The target is the transcriptional regulator SlyA from Methanobacteriaceae, possibly a single domain of it. The site is mostly helical and mixes charged and hydrophobic side chains. The binder is an antibody Fv.

Target sequence: MEEKKLGFLIANLFNDYTNYMNSYLKEMDLTLSQTRVLLVLALNNGVSIDYLAEKANIGKSSVTKSVKILEKKGFLTKEIDPEDNRRKIVKITKKGKEIQKAALQINNEIEESIISKIGENEIKTLKEQLITLDELIKN

Starting design: VH: QVQLLESGAVLARPGTSVKISCKASGFDILFYMMHWVKQRPGQGLEWIGGNFFVSNRPMYDPKFQGRVTITADTSTSTVFMELSSLRSEDTAVYYCARSKLNSLGYWGQGTLVTVSS VL: DIQMTQSPSSLSASVGDRVTITCKASQDISNELSWYQQKPEKAPKSLIYYATSLQDGVPSRFSGSGSGTDYTLTISSLQPEDFATYYCLQFYDAPYTFGGGTKVEIK

Structure prediction before any mutation:
Amino acid sequence: MEEKKLGFLIANLFNDYTNYMNSYLKEMDLTLSQTRVLLVLALNNGVSIDYLAEKANIGKSSVTKSVKILEKKGFLTKEIDPEDNRRKIVKITKKGKEIQKAALQINNEIEESIISKIGENEIKTLKEQLITLDELIKN
Amino acid sequence: QVQLLESGAVLARPGTSVKISCKASGFDILFYMMHWVKQRPGQGLEWIGGNFFVSNRPMYDPKFQGRVTITADTSTSTVFMELSSLRSEDTAVYYCARSKLNSLGYWGQGTLVTVSS
Amino acid sequence: DIQMTQSPSSLSASVGDRVTITCKASQDISNELSWYQQKPEKAPKSLIYYATSLQDGVPSRFSGSGSGTDYTLTISSLQPEDFATYYCLQFYDAPYTFGGGTKVEIK
């Protein structure tokens, strides 16, 4: 029997889940990283690139690429931070809020689909164990 | 409950245009890609195109490019397909459909368009 | 454009038979394939999405399998209400394309 190590399972699951999510988001011409940036902005508008990278849990270079693409699409704007002119503040537009709402809808449908296949109690337990593991690793 | 109600049958002459409608209920058409599918009598299904109205990002099969336009009136929750320069091979049933999880999960009942001289 | 080759174009089977329908894509479509059932003079009905996932309310005798370019719809025990035409659709890249269809006739 092939017992795979926990780290291998986590890495594969991350890649598989990311590809899975992106297959549903492509109709909106968005990636998972882009939807995470928009979500953080919808909750906390007018924030720095560093804040986005921390809260979206995405590398700073990936956030910078996502912000550039999203600005070109009209979903957010960049302006100079009035408290630190070396930094930029990122703000979500009205169109950005609309597309973020659409992305949230698709994410909810996907979550509901997973729960219906695996089971509500099983998913609840899995979420608790993932949170516990994350806490052990962070500290 | 999701429902798609299409407009009634149309008789048209070659060279003219037709605009058919699909009234949606149970969801907001802004947040889902809406598609149109053609089926000639006794034949298979053929994707025409779709549009994601929040971004207004229409996509069309090249076979229909230049003759088809997919639009919406969000205030009436209605999707439209306009097909111009009609030919006899455009005689078909036209279905509207909504995306659901990498599929066409909801379908209208279809609109028969008959093109005859 | 991605071509979908569906086979067979028609088949006859008896109630209780196992029926297998295949679709072959001209390139890897990464499981972005769905299956539809259409009865005469009715709109298509979604059966399977993402190659293997059963739509809500679809009987468990229907299943999807495959990956890459080769995909299969299986009806494990054919029922009288399964008399219909079946289509695959690739949802990987526009223009989205259907297979040619498989007409299932009951003997």
């Amino acid at each position: 029997m092939e017992e795979k190590k926990l780290g291998f399972l986590i890495a594969n699951l991350f890649n598989d889940y990311t590809n899975y999510m992106n297959s549903y988001l492509k109709e909106m011409d968005l990636t998972l990283s882009q939807t995470r940036v928009l979500l953080v902005l919808a909750l906390n508008n007018g924030v720095s690139i560093d804040y986005l990278a921390e809260k979206a849990n995405i590398g700073k270079s990936s956030v910078t690429k996502s912000v550039k693409i999203l600005e070109k699409k009209g979903f957010l704007t960049k302006e100079i931070d009035p408290e630190d002119n070396r930094r930029k503040i990122v703000k979500i537009t009205k169109k950005g809020k609309e597309i973020q709402k659409a992305a949230l809808q698709i994410n909810n449908e996907i979550e509901e689909s997973i729960i219906s296949k695996i089971g509500e109690n099983e998913i609840k337990t899995l979420k608790e164990q993932l949170i516990t593991l994350d806490e052990l690793i962070k500290n | 409950q999701v429902q798609l109600l299409e407009s009634g049958a149309v008789l048209a002459r070659p060279g003219t245009s037709v605009k058919i409608s699909c009234k949606a209920s149970g969801f907001d058409i802004l947040f889902y890609m809406m598609h149109w599918v053609k089926q000639r009598p006794g034949q298979g299904l053929e994707w025409i195109g779709g549009n994601f109205f929040v971004s207004n990002r229409p996509m069309y099969d090249p076979k229909f490019q230049g003759r088809v336009t997919i639009t919406a009136d969000t205030s009436t929750s209605t999707v439209f397909m306009e097909l111009s320069s009609l030919r006899s091979e455009d005689t078909a049933v036209y279905y509207c459909a909504r995306s659901k999880l990498n599929s066409l999960g909801y379908w209208g009942q279809g609109t028969l368009v008959t093109v005859s001289s | 454009d991605i071509q979908m080759t569906q086979s067979p174009s028609s088949l006859s089977a008896s109630v209780g038979d196992r029926v297998t329908i295949t679709c072959k894509a001209s390139q890897d479509i990464s499981n972005e394939l769905s299956w539809y059932q259409q009865k005469p003079e009715k709109a298509p009905k979604s059966l399977i999405y993402y190659a293997t996932s059963l739509q809500d309310g679809v009987p468990s005798r229907f299943s999807g399998s495959g990956s890459g370019t080769d995909y299969t719809l299986t009806i494990s025990s054919l029922q009288p209400e399964d008399f219909a035409t079946y289509y695959c659709l690739q949802f990987y890249d526009a223009p989205y394309t259907f297979g040619g269809g498989t007409k299932v006739e009951i003997k």

Every structure and every effect on binding here is computed, not measured. Numbering runs sequentially along each chain, without an antibody scheme. Binder residues are marked heavy or light, and unmarked residues are the target's.

Heavy L101 rests against Y24, E109 and I110, light E32 pairs with K26, and light F91 touches K26 and E27. What do heavy L101I, light E32R and light F91L do to complex formation? It is predicted to be strongly disfavoured, so the start remains the running best. No reliable pose emerges. Arginine may repel K26, or isoleucine may fit poorly, but their effects cannot be separated.

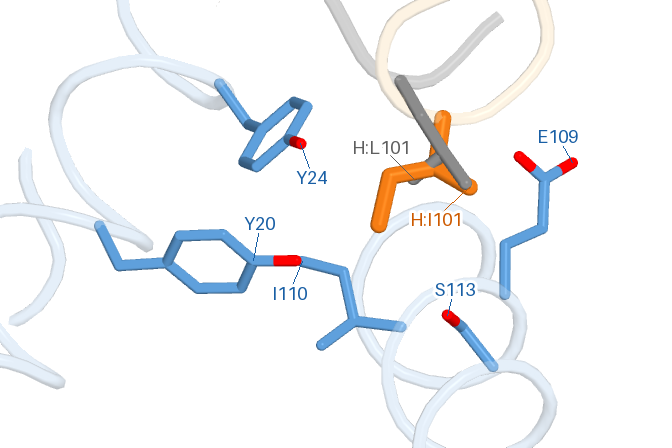
Heavy L101I near Y24, E109 and I110, with the old side chain gray, the new one orange and target residues blue. These views use one predicted model apiece and draw its polar contacts as dashes; some don't hold up in repeat predictions, and the text doesn't count them.

Heavy F31 lies against K101 and A102, while light E32 touches S23 and pairs with K26. Is a colleague correct to expect weaker binding from heavy F31Y with light E32Q? No, predicted binding is stronger, and this becomes the running best. Tyrosine adds contacts with E98 and Q105, and glutamine replaces the K26 salt bridge with a hydrogen bond. Broader coverage of the helix may help, though either mutation could be responsible.

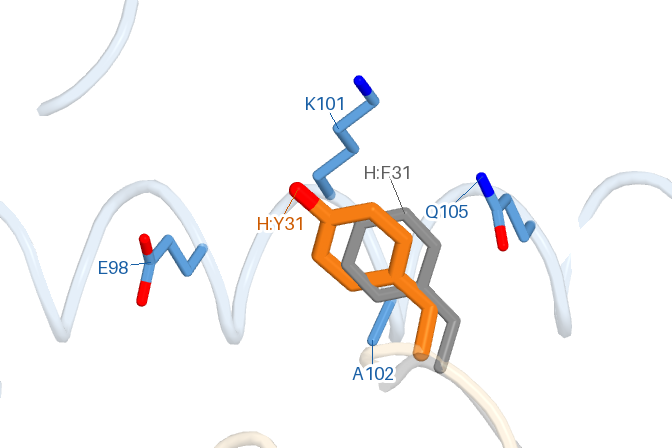
Heavy F31Y with E98, K101, A102 and Q105.

Heavy R98 pairs with E109, heavy N102 contacts S23 and Y24, and light Y49 hydrogen-bonds to S113. Would dropping the variant with heavy R98Y, heavy N102S and light Y49W mean missing a better binder? No, predicted binding declines sharply. The model cannot place the complex with confidence, perhaps because three polar contacts are disturbed at once.

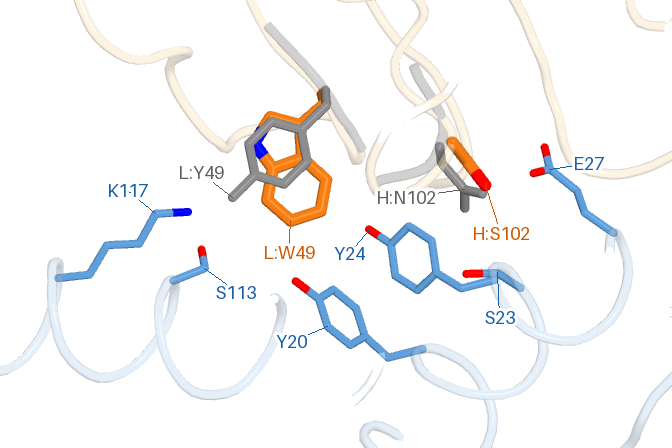
Heavy N102S and light Y49W with Y20, S23, Y24 and S113.

Heavy V54 touches E98 and I99, heavy L101 sits against Y24, E109 and I110, and the light L54 backbone bonds to K117. Might heavy V54N, heavy L101I and light L54A together bind more poorly? Yes, far poorer binding is expected, with no dependable pose. Heavy L101I has now appeared in two large losses, which makes it a suspect, although polar asparagine beside I99 could also be costly.

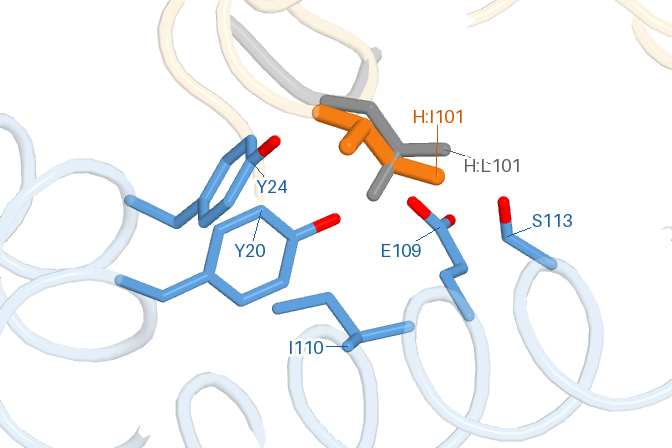
Heavy L101I with Y24, E109, I110 and S113.

Heavy V54 meets E98 and I99, heavy S55 grazes K95, and light Q55 makes no lasting contact. Are heavy V54L, heavy S55I and light Q55M likely to harm binding? No, they are predicted to be beneficial, and all three carry forward. Leucine keeps valine's partners, isoleucine reaches M28 and F75, and methionine stays clear of the target. Heavy L101 gains S113, while heavy Y31 loses E98 and Q105. Fuller burial of the hydrophobic patch around M28, F75 and I99 is the likely reason.

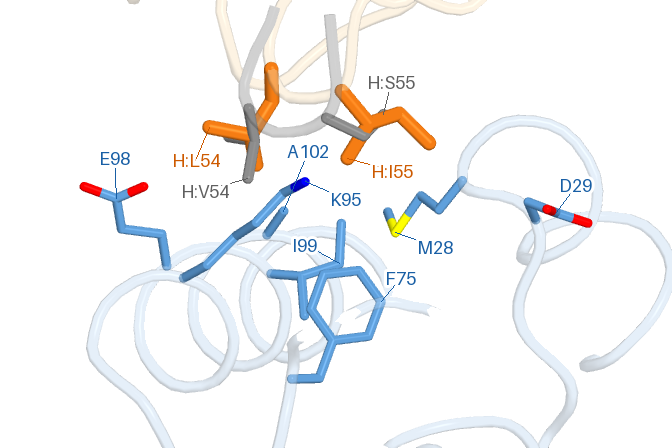
Heavy V54L and heavy S55I with M28, F75, E98 and I99.

Heavy Y32 hydrogen-bonds to E109, heavy M33 leans on E27, and heavy K100 has no stable partner. How does the variant with heavy Y32H, M33F and K100H compare in affinity? It is predicted to match the running best closely, and is not kept. Phenylalanine preserves the E27 contact, while both histidines only brush the target. The lost hydrogen bond seems to matter little.

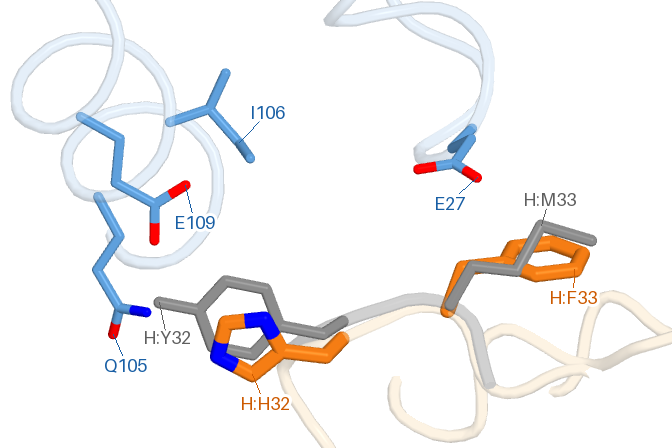
Heavy Y32H and heavy M33F with E27, Q105 and E109.

Heavy M33 touches E27, and heavy N102 bonds to S23 and lies against Y24. What do heavy M33F and heavy N102L do to complex formation? They are predicted to leave it about unchanged, so the running best stands. Phenylalanine again meets E27, and leucine nestles against S23 and Y24. Light Y50 gains Y24, while heavy L101 loses S113. Nonpolar contact may compensate for the missing hydrogen bond.

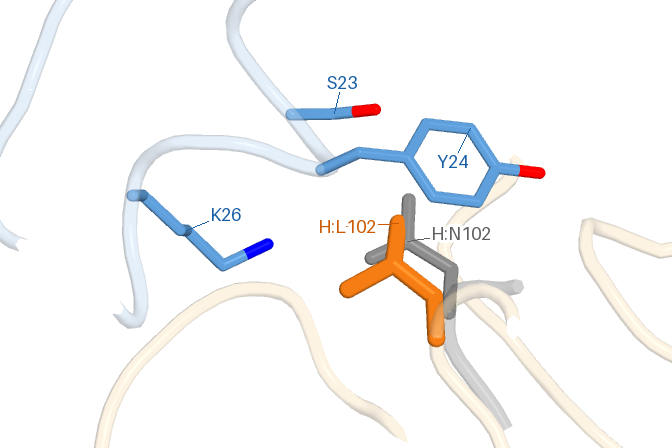
Heavy N102L with S23, Y24 and K26.

Heavy F52 covers M28 and I99, heavy M33 meets E27, and light F91 contacts K26 and E27. Is a colleague correct to expect weaker binding from heavy M33Y, heavy F52T and light F91S? Yes, predicted binding is far weaker. With no trustworthy pose the cause stays open, though replacing two aromatic rings with small polar groups plausibly leaves gaps.

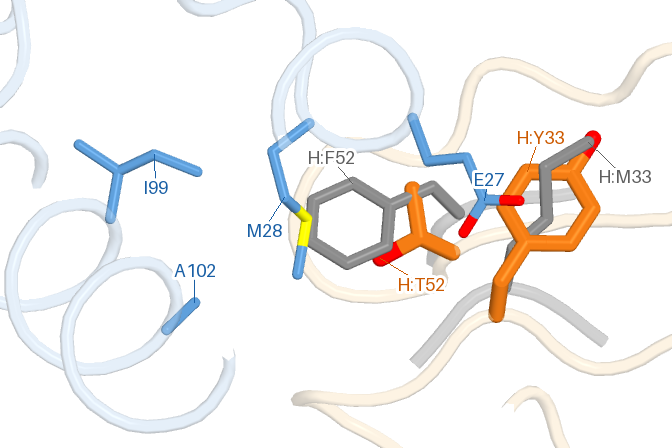
Heavy F52T and heavy M33Y with E27, M28 and I99.

Heavy Y32 bonds to E109, and heavy K100 holds no steady contact. Would dropping the variant with just heavy Y32H and heavy K100H mean missing a better binder? No, it is predicted to bind about the same, and is set aside. Both histidines skim E109, heavy Y31 regains Q105, and heavy N102 shifts its hydrogen bond from S23 to K26. Again, the tyrosine's bond appears dispensable.

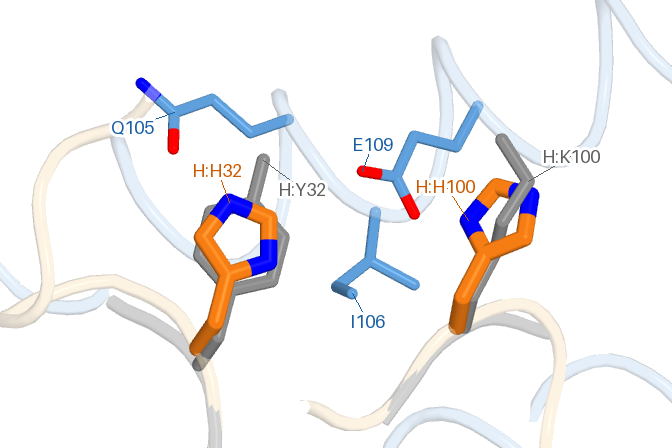
Heavy Y32H and heavy K100H with Q105, I106 and E109.

Heavy N102 engages S23 and Y24, while light F91 touches E27 and bonds to K26 through its backbone. Might heavy N102P with light F91L bind more poorly? Yes, poorer binding is expected. Proline meets Y20 and Y24 but gives up S23, and leucine keeps the backbone bond but loses E27. New contacts from heavy Y31 to Q105 and light Y49 to Y20 apparently fail to compensate. Proline may also constrain the loop unfavourably.

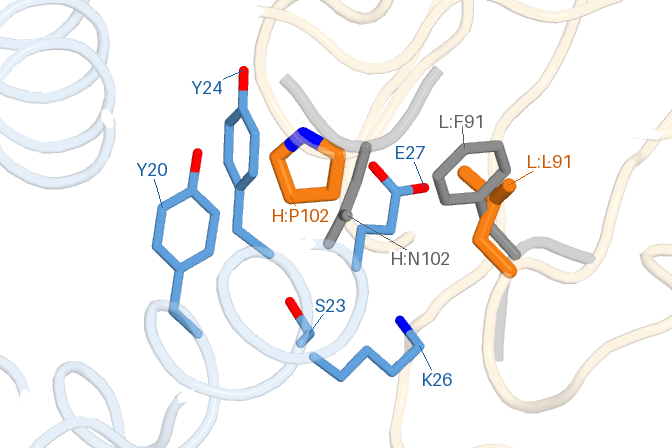
Heavy N102P and light F91L with Y20, Y24, K26 and E27.

Heavy Y31 rests on K101 and A102, heavy N102 contacts S23 and Y24, and light S53 grazes K117. Are heavy Y31T, heavy N102E and light S53G likely to be harmful? Yes, predicted binding falls. Threonine keeps A102 and bonds to Q105 but loses K101, while glycine still skims K117. Glutamate retains asparagine's partners and adds a salt bridge to K26, and heavy H35 bonds to E27. These gains do not explain the decline, but losing the ring at heavy 31 might.

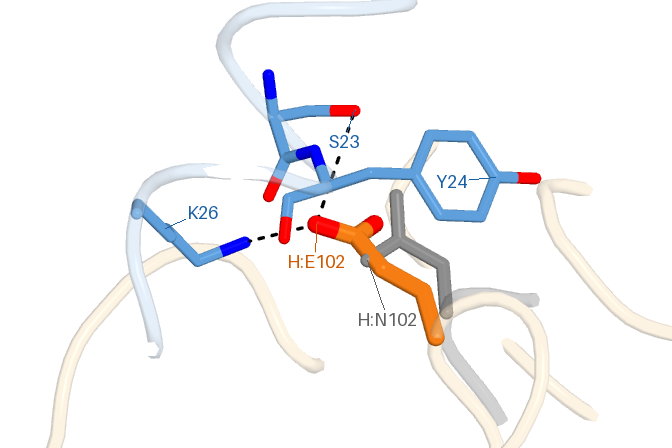
Heavy N102E with S23, Y24 and K26.

Heavy Y31 touches K101 and A102, and heavy L101 spans Y24, E109, I110 and S113. How does heavy Y31N with heavy L101V compare in affinity? It is predicted to fall short of the running best. Asparagine trades K101 for a bond to Q105, and valine reaches only Y24. Heavy Y32 gains I106 and heavy H35 bonds to E27, but both shortened side chains probably leave too much surface uncovered.

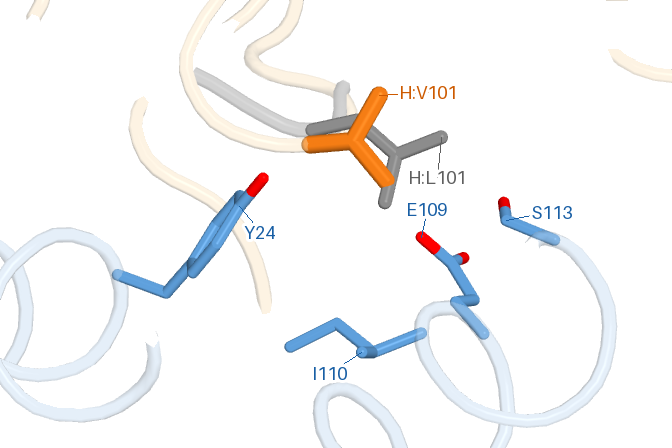
Heavy L101V with Y24, E109, I110 and S113.

Heavy F52 covers M28 and I99, heavy S99 bonds to E27, and heavy N102 meets S23 and Y24. What do heavy F52A, S99T and N102R do to complex formation? Little change is predicted, and the running best stays. Alanine keeps only M28, threonine touches E27 without bonding, and arginine holds S23 and Y24 but approaches the like-charged K26. Light Q32 and light F91 lose their bonds to K26. Gains from heavy Y31 to E98, heavy L101 to E109 and light Y92 to K26 may offset this, so the heavy F52 ring seems not to be essential.

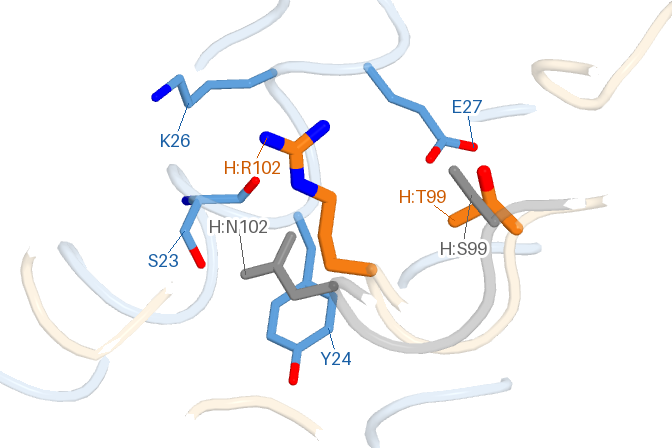
Heavy N102R and heavy S99T with S23, Y24, K26 and E27.

Heavy Y32 bonds to E109, heavy M33 touches E27, and light Y96 only brushes K26. Is a colleague correct to expect weaker binding from heavy Y32H, heavy M33F and light Y96R? No, predicted binding is stronger, and all three are kept. Histidine grazes Q105, phenylalanine stays on E27, and arginine forms a salt bridge with E27. Heavy K100 now pairs with E109, heavy L101 loses S113, and the backbone bond to K26 passes from light F91 to light Y92. Both heavy mutations appeared in neutral steps, so the new salt bridges are the likely cause, although light Y96R is never tested alone.

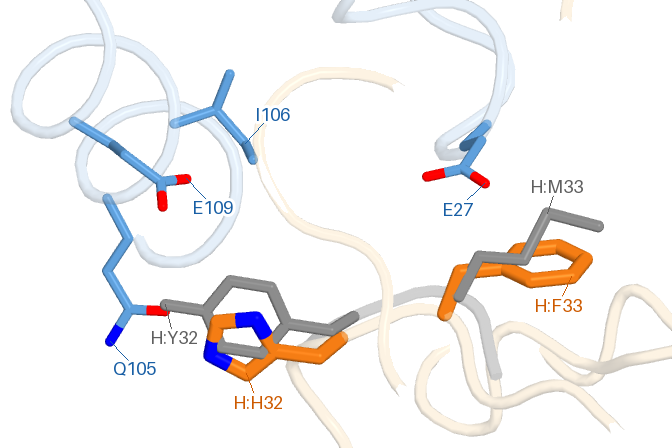
Heavy Y32H and heavy M33F with E27, Q105 and E109.

That design is the best overall, carrying heavy F31Y, Y32H, M33F, V54L and S55I, and light E32Q, Q55M and Y96R. It is predicted to bind far better than the start, with moderate confidence in its interface.

Final design: VH: QVQLLESGAVLARPGTSVKISCKASGFDILYHFMHWVKQRPGQGLEWIGGNFFLINRPMYDPKFQGRVTITADTSTSTVFMELSSLRSEDTAVYYCARSKLNSLGYWGQGTLVTVSS VL: DIQMTQSPSSLSASVGDRVTITCKASQDISNQLSWYQQKPEKAPKSLIYYATSLMDGVPSRFSGSGSGTDYTLTISSLQPEDFATYYCLQFYDAPRTFGGGTKVEIK

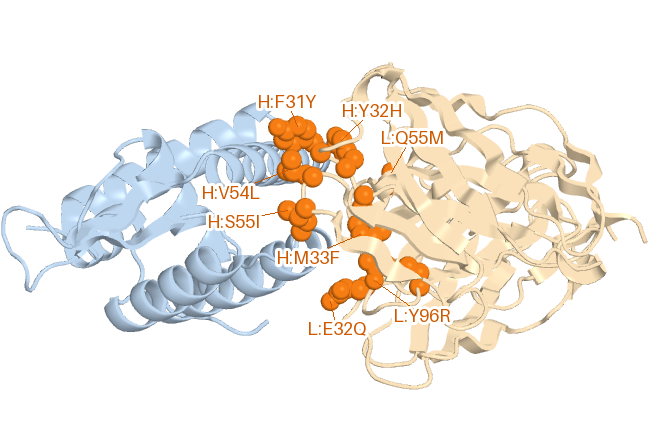
The whole final complex, target pale blue and binder pale orange, with side chains that differ from the start as orange spheres.

The predictions favour hydrophobic cover for M28, F75 and I99, supplied by heavy F52, L54 and I55. They favour an aromatic ring at heavy 31 against K101 and A102, and leucine at heavy 101 between Y24, E109 and I110. Positive side chains suit the target's acids: light R96 for E27, heavy R57 for D29 and heavy K100 for E109. Neutral light Q32 serves K26, and heavy 102 accepts asparagine, leucine or arginine beside S23 and Y24.

Mutations were always combined, so the cautions are inferences. The predictions argue against small polar residues at heavy 31, isoleucine or valine at heavy 101, and replacing light F91, since every variant with one of these changes fares worse.